A binder for this site on the DUF541 domain-containing protein from Neisseriales had to satisfy several kinds of chemistry at once. The site offered a strand edge with backbone groups available for hydrogen bonding, a helix mixing greasy and acidic side chains, and loops bearing hydrophobic residues. All structures and outcomes described here came from computation, and none was measured in an experiment.

Target sequence: MMRNYKIKMLVMSAIFSASPLFTYAAESSLKERNIVTTGHAQVFIPETVATTQLAINETGKNADDIQKNVRIKADKLVKALKAAQLATSIETISFSVNPQWSYPNGAAKLDGYSANYSLQVKSSLTDAGKIIDLAMDNGATTVNGPSLSASEKERSAAELEAVKLATIDARKQAEASLAALGLHSTQIKQITVVSVGSHNQPQPRYAMNVAKFDAQSAPTTPIEGGKEGINAEVNLTIGY

Starting minibinder, 66 residues: MEKVIKFIFSSEKIFLMTKKMLKKLMDEKSKKAKRSGKYDMTFEFKAEEEGGNIILYLKIRLKPRN

Computed backbone of the complex, before any changes:
Amino acid sequence: MMRNYKIKMLVMSAIFSASPLFTYAAESSLKERNIVTTGHAQVFIPETVATTQLAINETGKNADDIQKNVRIKADKLVKALKAAQLATSIETISFSVNPQWSYPNGAAKLDGYSANYSLQVKSSLTDAGKIIDLAMDNGATTVNGPSLSASEKERSAAELEAVKLATIDARKQAEASLAALGLHSTQIKQITVVSVGSHNQPQPRYAMNVAKFDAQSAPTTPIEGGKEGINAEVNLTIGY
Amino acid sequence: MEKVIKFIFSSEKIFLMTKKMLKKLMDEKSKKAKRSGKYDMTFEFKAEEEGGNIILYLKIRLKPRN
Repeated sequence: MMRNYKIKMLVMSAIFSASPLFTYAAESSLKERNIVTTGHAQVFIPETVATTQLAINETGKNADDIQKNVRIKADKLVKALKAAQLATSIETISFSVNPQWSYPNGAAKLDGYSANYSLQVKSSLTDAGKIIDLAMDNGATTVNGPSLSASEKERSAAELEAVKLATIDARKQAEASLAALGLHSTQIKQITVVSVGSHNQPQPRYAMNVAKFDAQSAPTTPIEGGKEGINAEVNLTIGY
Repeated sequence: MEKVIKFIFSSEKIFLMTKKMLKKLMDEKSKKAKRSGKYDMTFEFKAEEEGGNIILYLKIRLKPRN
């Protein structure tokens, strides 16, 4: 019996016969001539976004006073960043006030409080240096980063391009295989985007000998450009 | 007057680039302070490794001119 998924009894002229499981396997082998290929592509995009986390920390005996002082400095820093038009985004990460303890002779002693304000700033790499300068002038005590990444817009565009190129790669493989046997494709049966995204790559740390970074002995090191690789994998089923 | 700024890096490449930029910045600020006639400004770097990160301390000293 020809396996007809239309036997959902919509059309009563349909023919019913035979066990679907055994007939289906044999029928699939004879009637559905398919080639399945896997295409891959990688698109490289530049790392153009610097993300810098800045913190203002103050200590003192009166929690309310240091909280006020940190708020004043934080407001001044944010206003300065906005006025300079250096940042593409500014996001407050946290604000906290915590007691400070010491343990003379093993006993806890309250020494005061610590207030901490932190924010995340996104910018170009060129502007990251100016942001750090401005932050140092406006009360920043800790700088985490900068760290580099591709923009989200460029990453999203590269993901689509990688999928496109991976799909083309899968089709080229199918056409090459069929042509080698004197065959031609008929129609695309299925397209599956298996994966798309960037691939993490750990960096070696052997050159992190702290002693060689002293200012008096530091040689010039070339600046390396950063790129993010966006990979895609597509499975393609083509009939012939 | 003395202040210390702590920098935290997870990338050696970014640490080296940032230290080079900071040195240039501090040299310019030191020249500017000297031209003003109000202060002498000095700075020093100290680097250490902590928990897989590079920590850079920038210490800045301002001495008023007498």

In the starting model, the binder's first strand paired with the target's strand through backbone hydrogen bonds from K6 and I8 to target T141, V143 and G145. The binder's first helix reached both the target helix around D133 and M136 and the loops carrying F213 and I223. Each trial made a few swaps in the template, meaning the best design up to that point, and was compared with it.

## Trial 1: F7L, L25Y, E49N

This combination ranked far lower than the starting design. In the template, strand residue F7 lay against target I132 and V143, helix residue L25 rested on target D133, and E49 on the second strand only grazed target M208. The variant had no reliable docked arrangement, so its contacts could not be read. A smaller side chain at 7 or a bulkier one at 25 may have spoiled the fit.

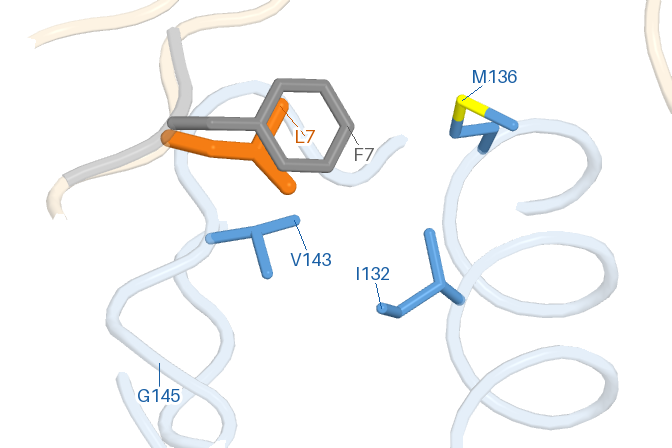
F7L laid onto the earlier design's pose near target I132, M136, V143 and G145, with the old side chain gray, the new one orange and target residues blue. Dashes in these pictures mark polar contacts in a single prediction; the text follows the consensus of the predictions, so the two can differ.

## Trial 2: I5L, M26K

Predicted affinity was much lower with these two swaps. Binder I5 had nestled against target M136 and T141, while M26 brushed M136, and the variant could not be placed with confidence. Leucine lacks the β-branching that suits isoleucine to a strand, and lysine brought a charge near a greasy patch. Either could have been responsible.

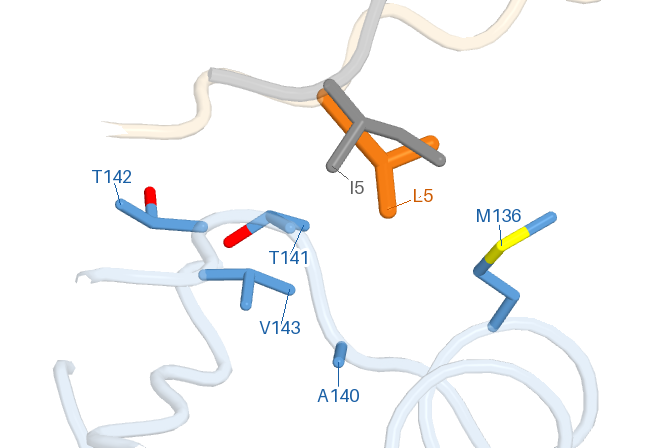
I5L beside target M136, A140, T141, T142 and V143.

## Trial 3: K13R, T18V

These helix swaps were predicted to weaken binding greatly. K13 had been in marginal contact with target E224, and T18 with target I132 and P146. Neither new side chain kept a consistent contact, and the binder shifted on the target. Such faint contacts did little to explain so large a loss.

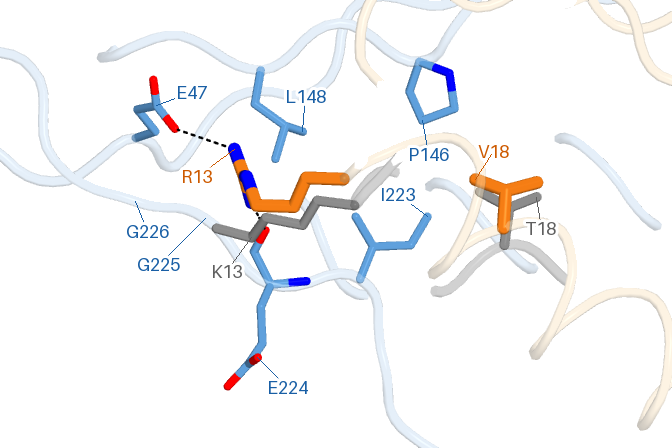
K13R and T18V with target E47, P146, L148 and I223 through G226.

## Trial 4: F7L, L16I, A47I

The trio ranked lower than the template. L7 still reached target I132 and V143, but I16 gave up the contact L16 had made with target F213, and I47 lost alanine's light touch on target V210. Neighbors rearranged too: binder L22 moved from target M136 to I132, L58 met M136, and I5 picked up V143. Leucine at 7 was thus compatible with docking, although both designs containing it fared worse.

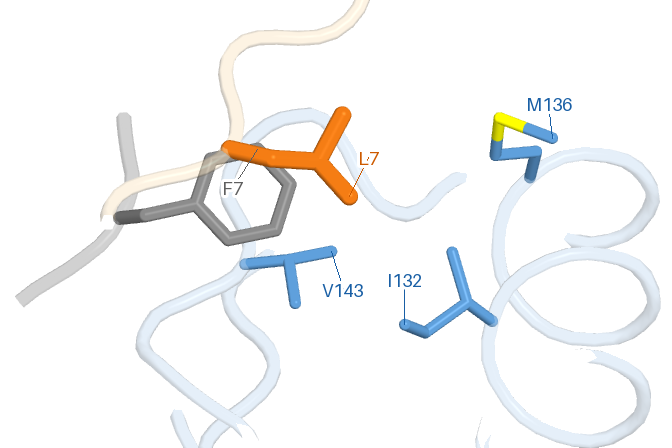
F7L among target I132, M136 and V143.

## Trial 5: M17Q, K20R, K38L

Predicted affinity was higher with this set, which became the template. Q17 retained methionine's packing on target I223 and added a hydrogen bond to the backbone of target E224. Glutamine has a similar reach to methionine but ends in an amide, which plausibly suited a loop offering both a greasy side chain and exposed backbone. R20 settled against target T220, which lysine had only skimmed, while loop position 38 had no lasting contact before or after. The two helix swaps were the likelier contributors, but neither was tested alone.

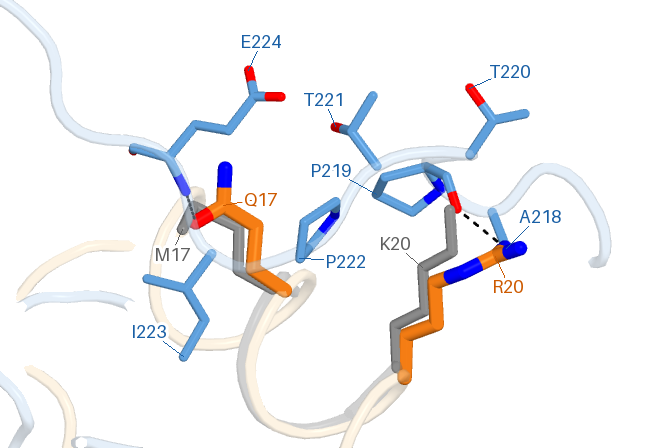
M17Q and K20R along the target loop from A218 to E224.

## Trial 6: L16E, M21F

The pair was predicted to strengthen binding, and both swaps were carried forward. L16 no longer held a stable contact in the template, whereas E16 lay against target F213, presumably using the nonpolar stem of its side chain. F21 covered target G129, as methionine had. Glycine leaves an open spot on a helix surface, and a flat ring may have filled it better. The gain came despite the loss of a salt bridge between binder E12 and target K212, and could not be assigned to one swap.

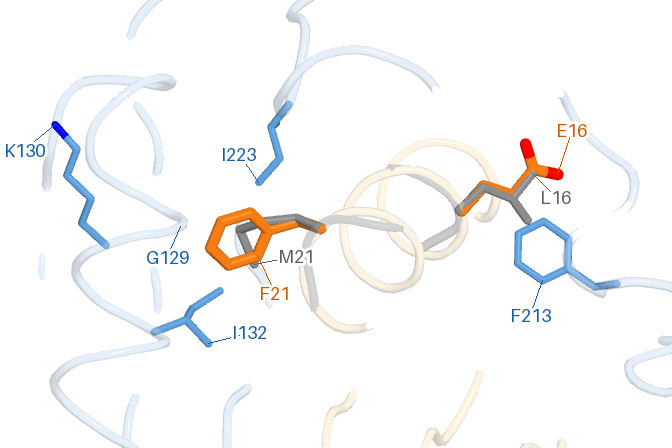
M21F and L16E with target G129, K130, I132, F213 and I223.

## Trial 7: I8V, T18I, K19P

Together these were predicted to be very harmful. V8 preserved the backbone bonds to target V143 and G145 and the packing on N144. I18 pressed more fully on target P146 and I223, and P19 met target F213, where K19 had lacked a regular partner in this template. Binder E12, K23 and F45 also gained contacts, although E16 lost F213. The contacts did not account for the drop. One possible cause was the proline, which removes a backbone hydrogen bond donor from within the helix.

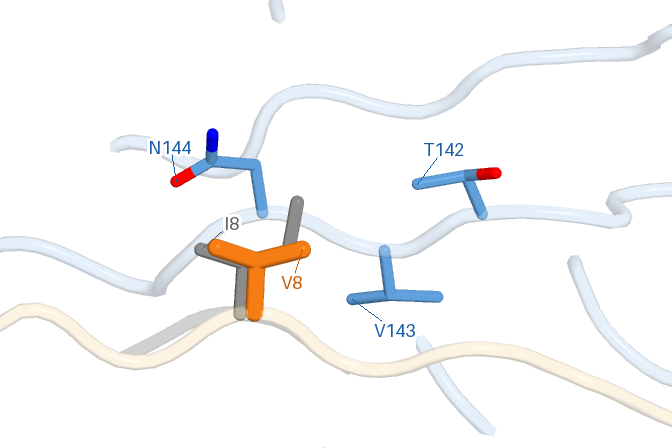
I8V next to target T142, V143 and N144.

## Trial 8: K3E, F9I, E49D

This variant ranked far below the template. E3 lost the hydrogen bond from K3 to the backbone of target M136, consistent with a carboxylate being unable to donate one. I9 scarcely reached target G145, which F9 had covered. The shorter D49 left target M208 and only brushed R205 and Y206. Binder F7 also lost its contact with M136, while Q17 gained packing on target E224. With every swapped position loosening, the blame could not be narrowed.

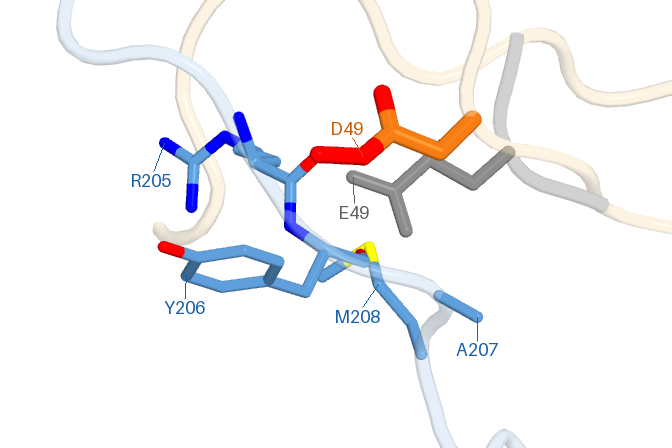
E49D near target R205, Y206, A207 and M208.

## Trial 9: F9M, E48V

Predicted affinity fell sharply with these swaps. M9 made only glancing contact with target G145, and position 48 had no persistent target partner as either glutamate or valine. That pointed toward the loss of the F9 ring, whose broad face probably covered the glycine better than a flexible chain could. An indirect effect of V48 on the binder's own sheet remained possible.

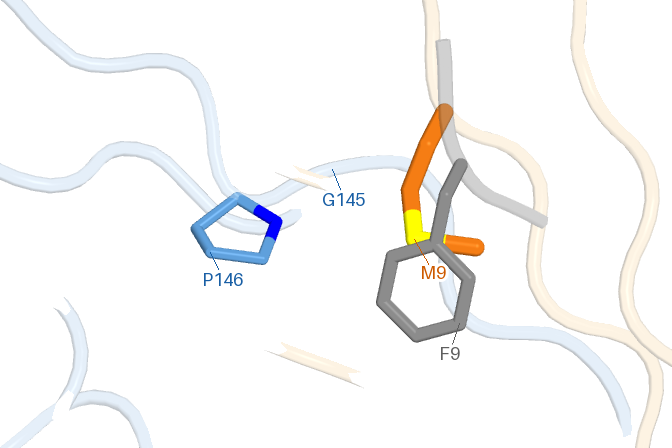
F9M beside target G145 and P146.

## Trial 10: L22K, L25I, K29R

The three helix swaps were predicted to weaken binding severely. In the template, L22 sat on target M136, L25 sat on D133, and K29 formed salt bridges with D133 and D137. No trustworthy pose emerged for the variant. Arginine retained the positive charge, so a lysine against greasy M136, or a β-branched isoleucine in the helix, seemed more likely to be at fault.

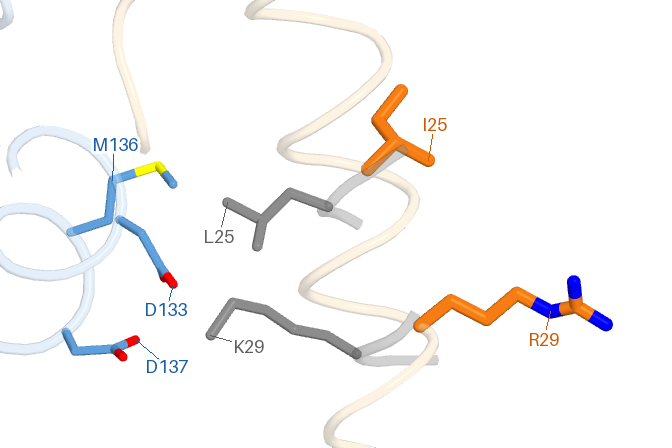
K29R and L25I laid onto the earlier design's pose by target D133, M136 and D137.

## Trial 11: F9L, L22Q, E49D

This set ranked much lower. It altered the side chains resting on target G145, M136 and M208, respectively, and left the binder's placement uncertain. Both polar replacements for L22 had now coincided with loss of a dependable pose, suggesting that M136 needed a hydrophobic partner. The accompanying swaps kept that from being a firm conclusion.

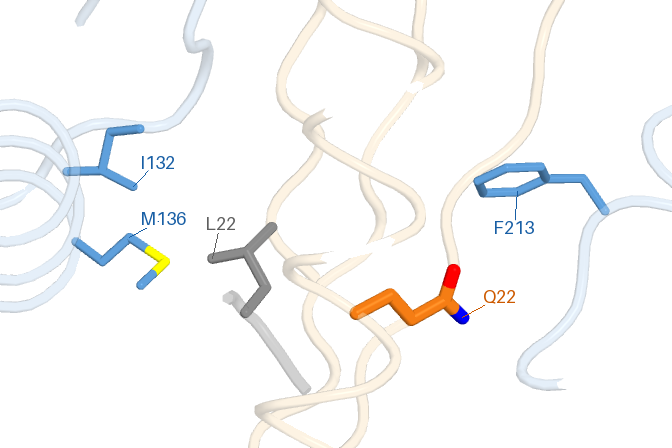
L22Q laid onto the earlier design's pose with target I132, M136 and F213.

## Trial 12: K6R, A47L

These swaps were predicted to be harmless, ranking about level with the template, and were not kept. R6 made the same backbone hydrogen bonds to target T141 and V143 as K6, which made sense for a contact that did not use the side chain. L47 leaned on target F213 where A47 had met V210, apparently trading one hydrophobic contact for another.

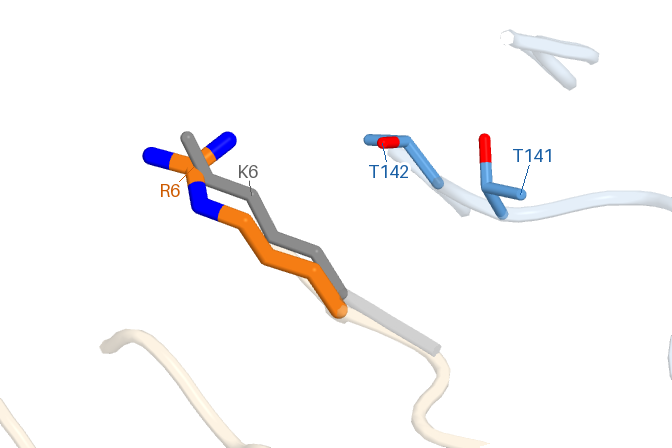
K6R alongside target T141 and T142.

## Trial 13: F9H, F21L

Predicted affinity was lower with both phenylalanines replaced. H9 formed a hydrogen bond to the backbone of target G145 in place of the earlier packing, and L21 still touched target G129. The new bond did not rescue the design. A large nonpolar ring may have covered these glycines better, though the two positions' contributions could not be separated.

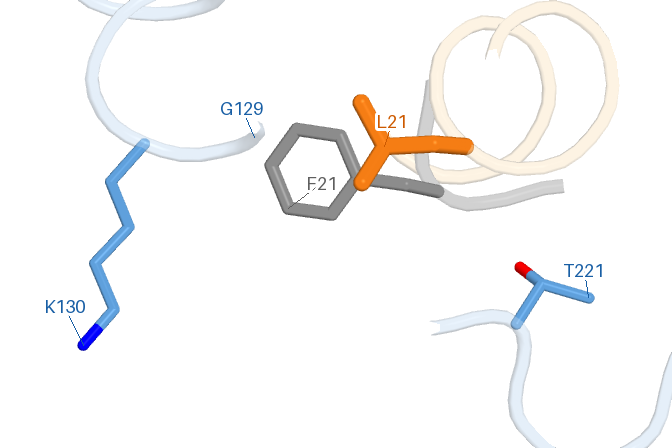
F21L near target G129, K130 and T221.

## Trial 14: L25F, E48D

The variant ranked far lower. Binder L25 had lain against target D133, E48 had no sustained contact, and the new complex could not be modelled convincingly. As with tyrosine in trial 1, a ring at 25 may have fitted poorly against the target helix.

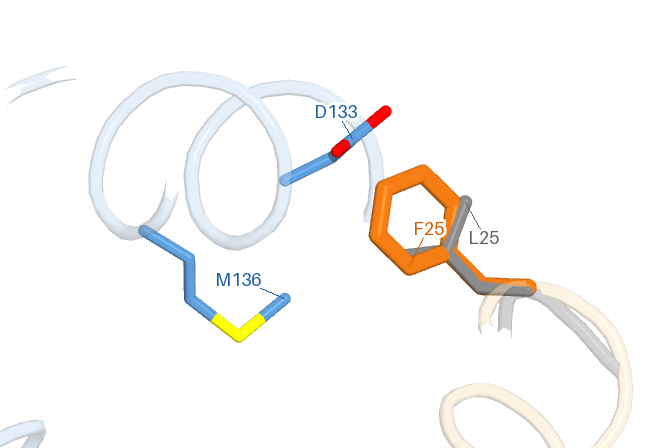
L25F laid onto the earlier design's pose beside target D133 and M136.

## Trial 15: F21M, L25W

These two swaps were predicted to be strongly harmful. M21 touched target I223 as well as G129, W25 spread across target D133 and M136, and binder K23 gained contacts with F213 and D214. However, binder K29 lost its salt bridge to D133, F7 lost I132, and E16 lost F213. The bulky tryptophan may have displaced its neighbors, although undoing the swap at 21 could also have contributed.

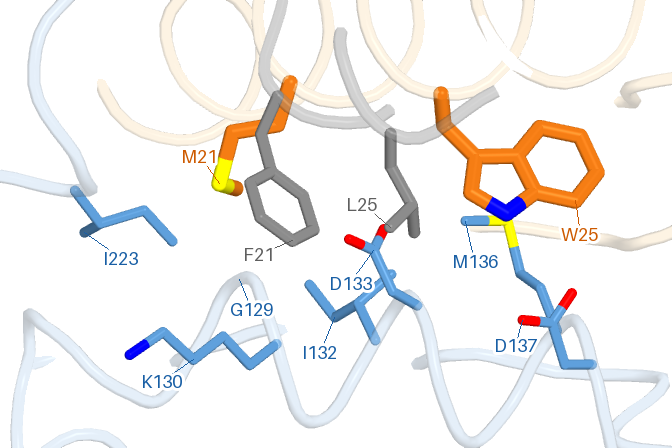
F21M and L25W with target G129, K130, I132, D133, M136, D137 and I223.

## What the predictions favored

The best design was the template from trial 6, carrying L16E, M17Q, K20R, M21F and K38L. It ranked far higher than the start, and its predicted interface was a confident one.

Final sequence: MEKVIKFIFSSEKIFEQTKRFLKKLMDEKSKKAKRSGLYDMTFEFKAEEEGGNIILYLKIRLKPRN

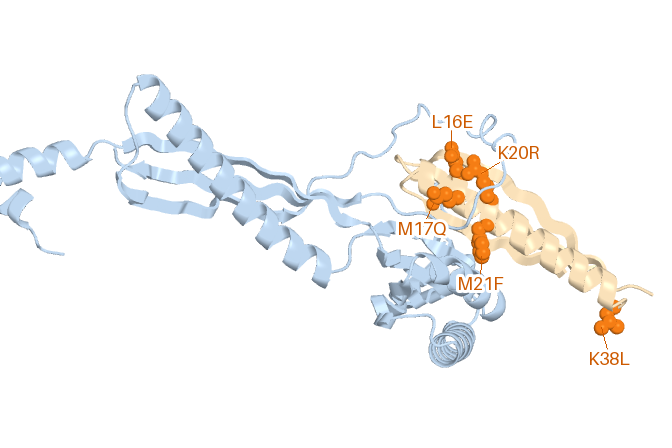
The whole final complex, with the target pale blue, the binder pale orange and side chains that differ from the start as orange spheres.

The predictions favored a binder strand paired through the backbone of positions 6 and 8 with target T141, V143 and G145. Lysine or arginine served at 6, and K3 added a hydrogen bond to the target's M136 backbone. Binder I5, F7 and L22 formed a hydrophobic cluster around target M136, with F7 also reaching I132 and V143. Phenylalanine was preferred at 9 and 21, over target G145 and G129. Against the target's acidic D133 and D137, the favored arrangement was leucine at 25 with a positive K29 nearby.

On the target loops, the best model placed binder I14 on P146 and L148, F15 and E16 on F213, A47 on V210, and E49 and I54 on M208. Q17 combined packing on I223 with a hydrogen bond to the E224 backbone.

Because swaps were always tested in groups, the cautions rest on recurring patterns and chemistry. The predictions argued against replacing F9, putting polar residues at 22, using aromatic or β-branched residues at 25, shortening the side chains at 7 or 49, and introducing proline within the binding helix.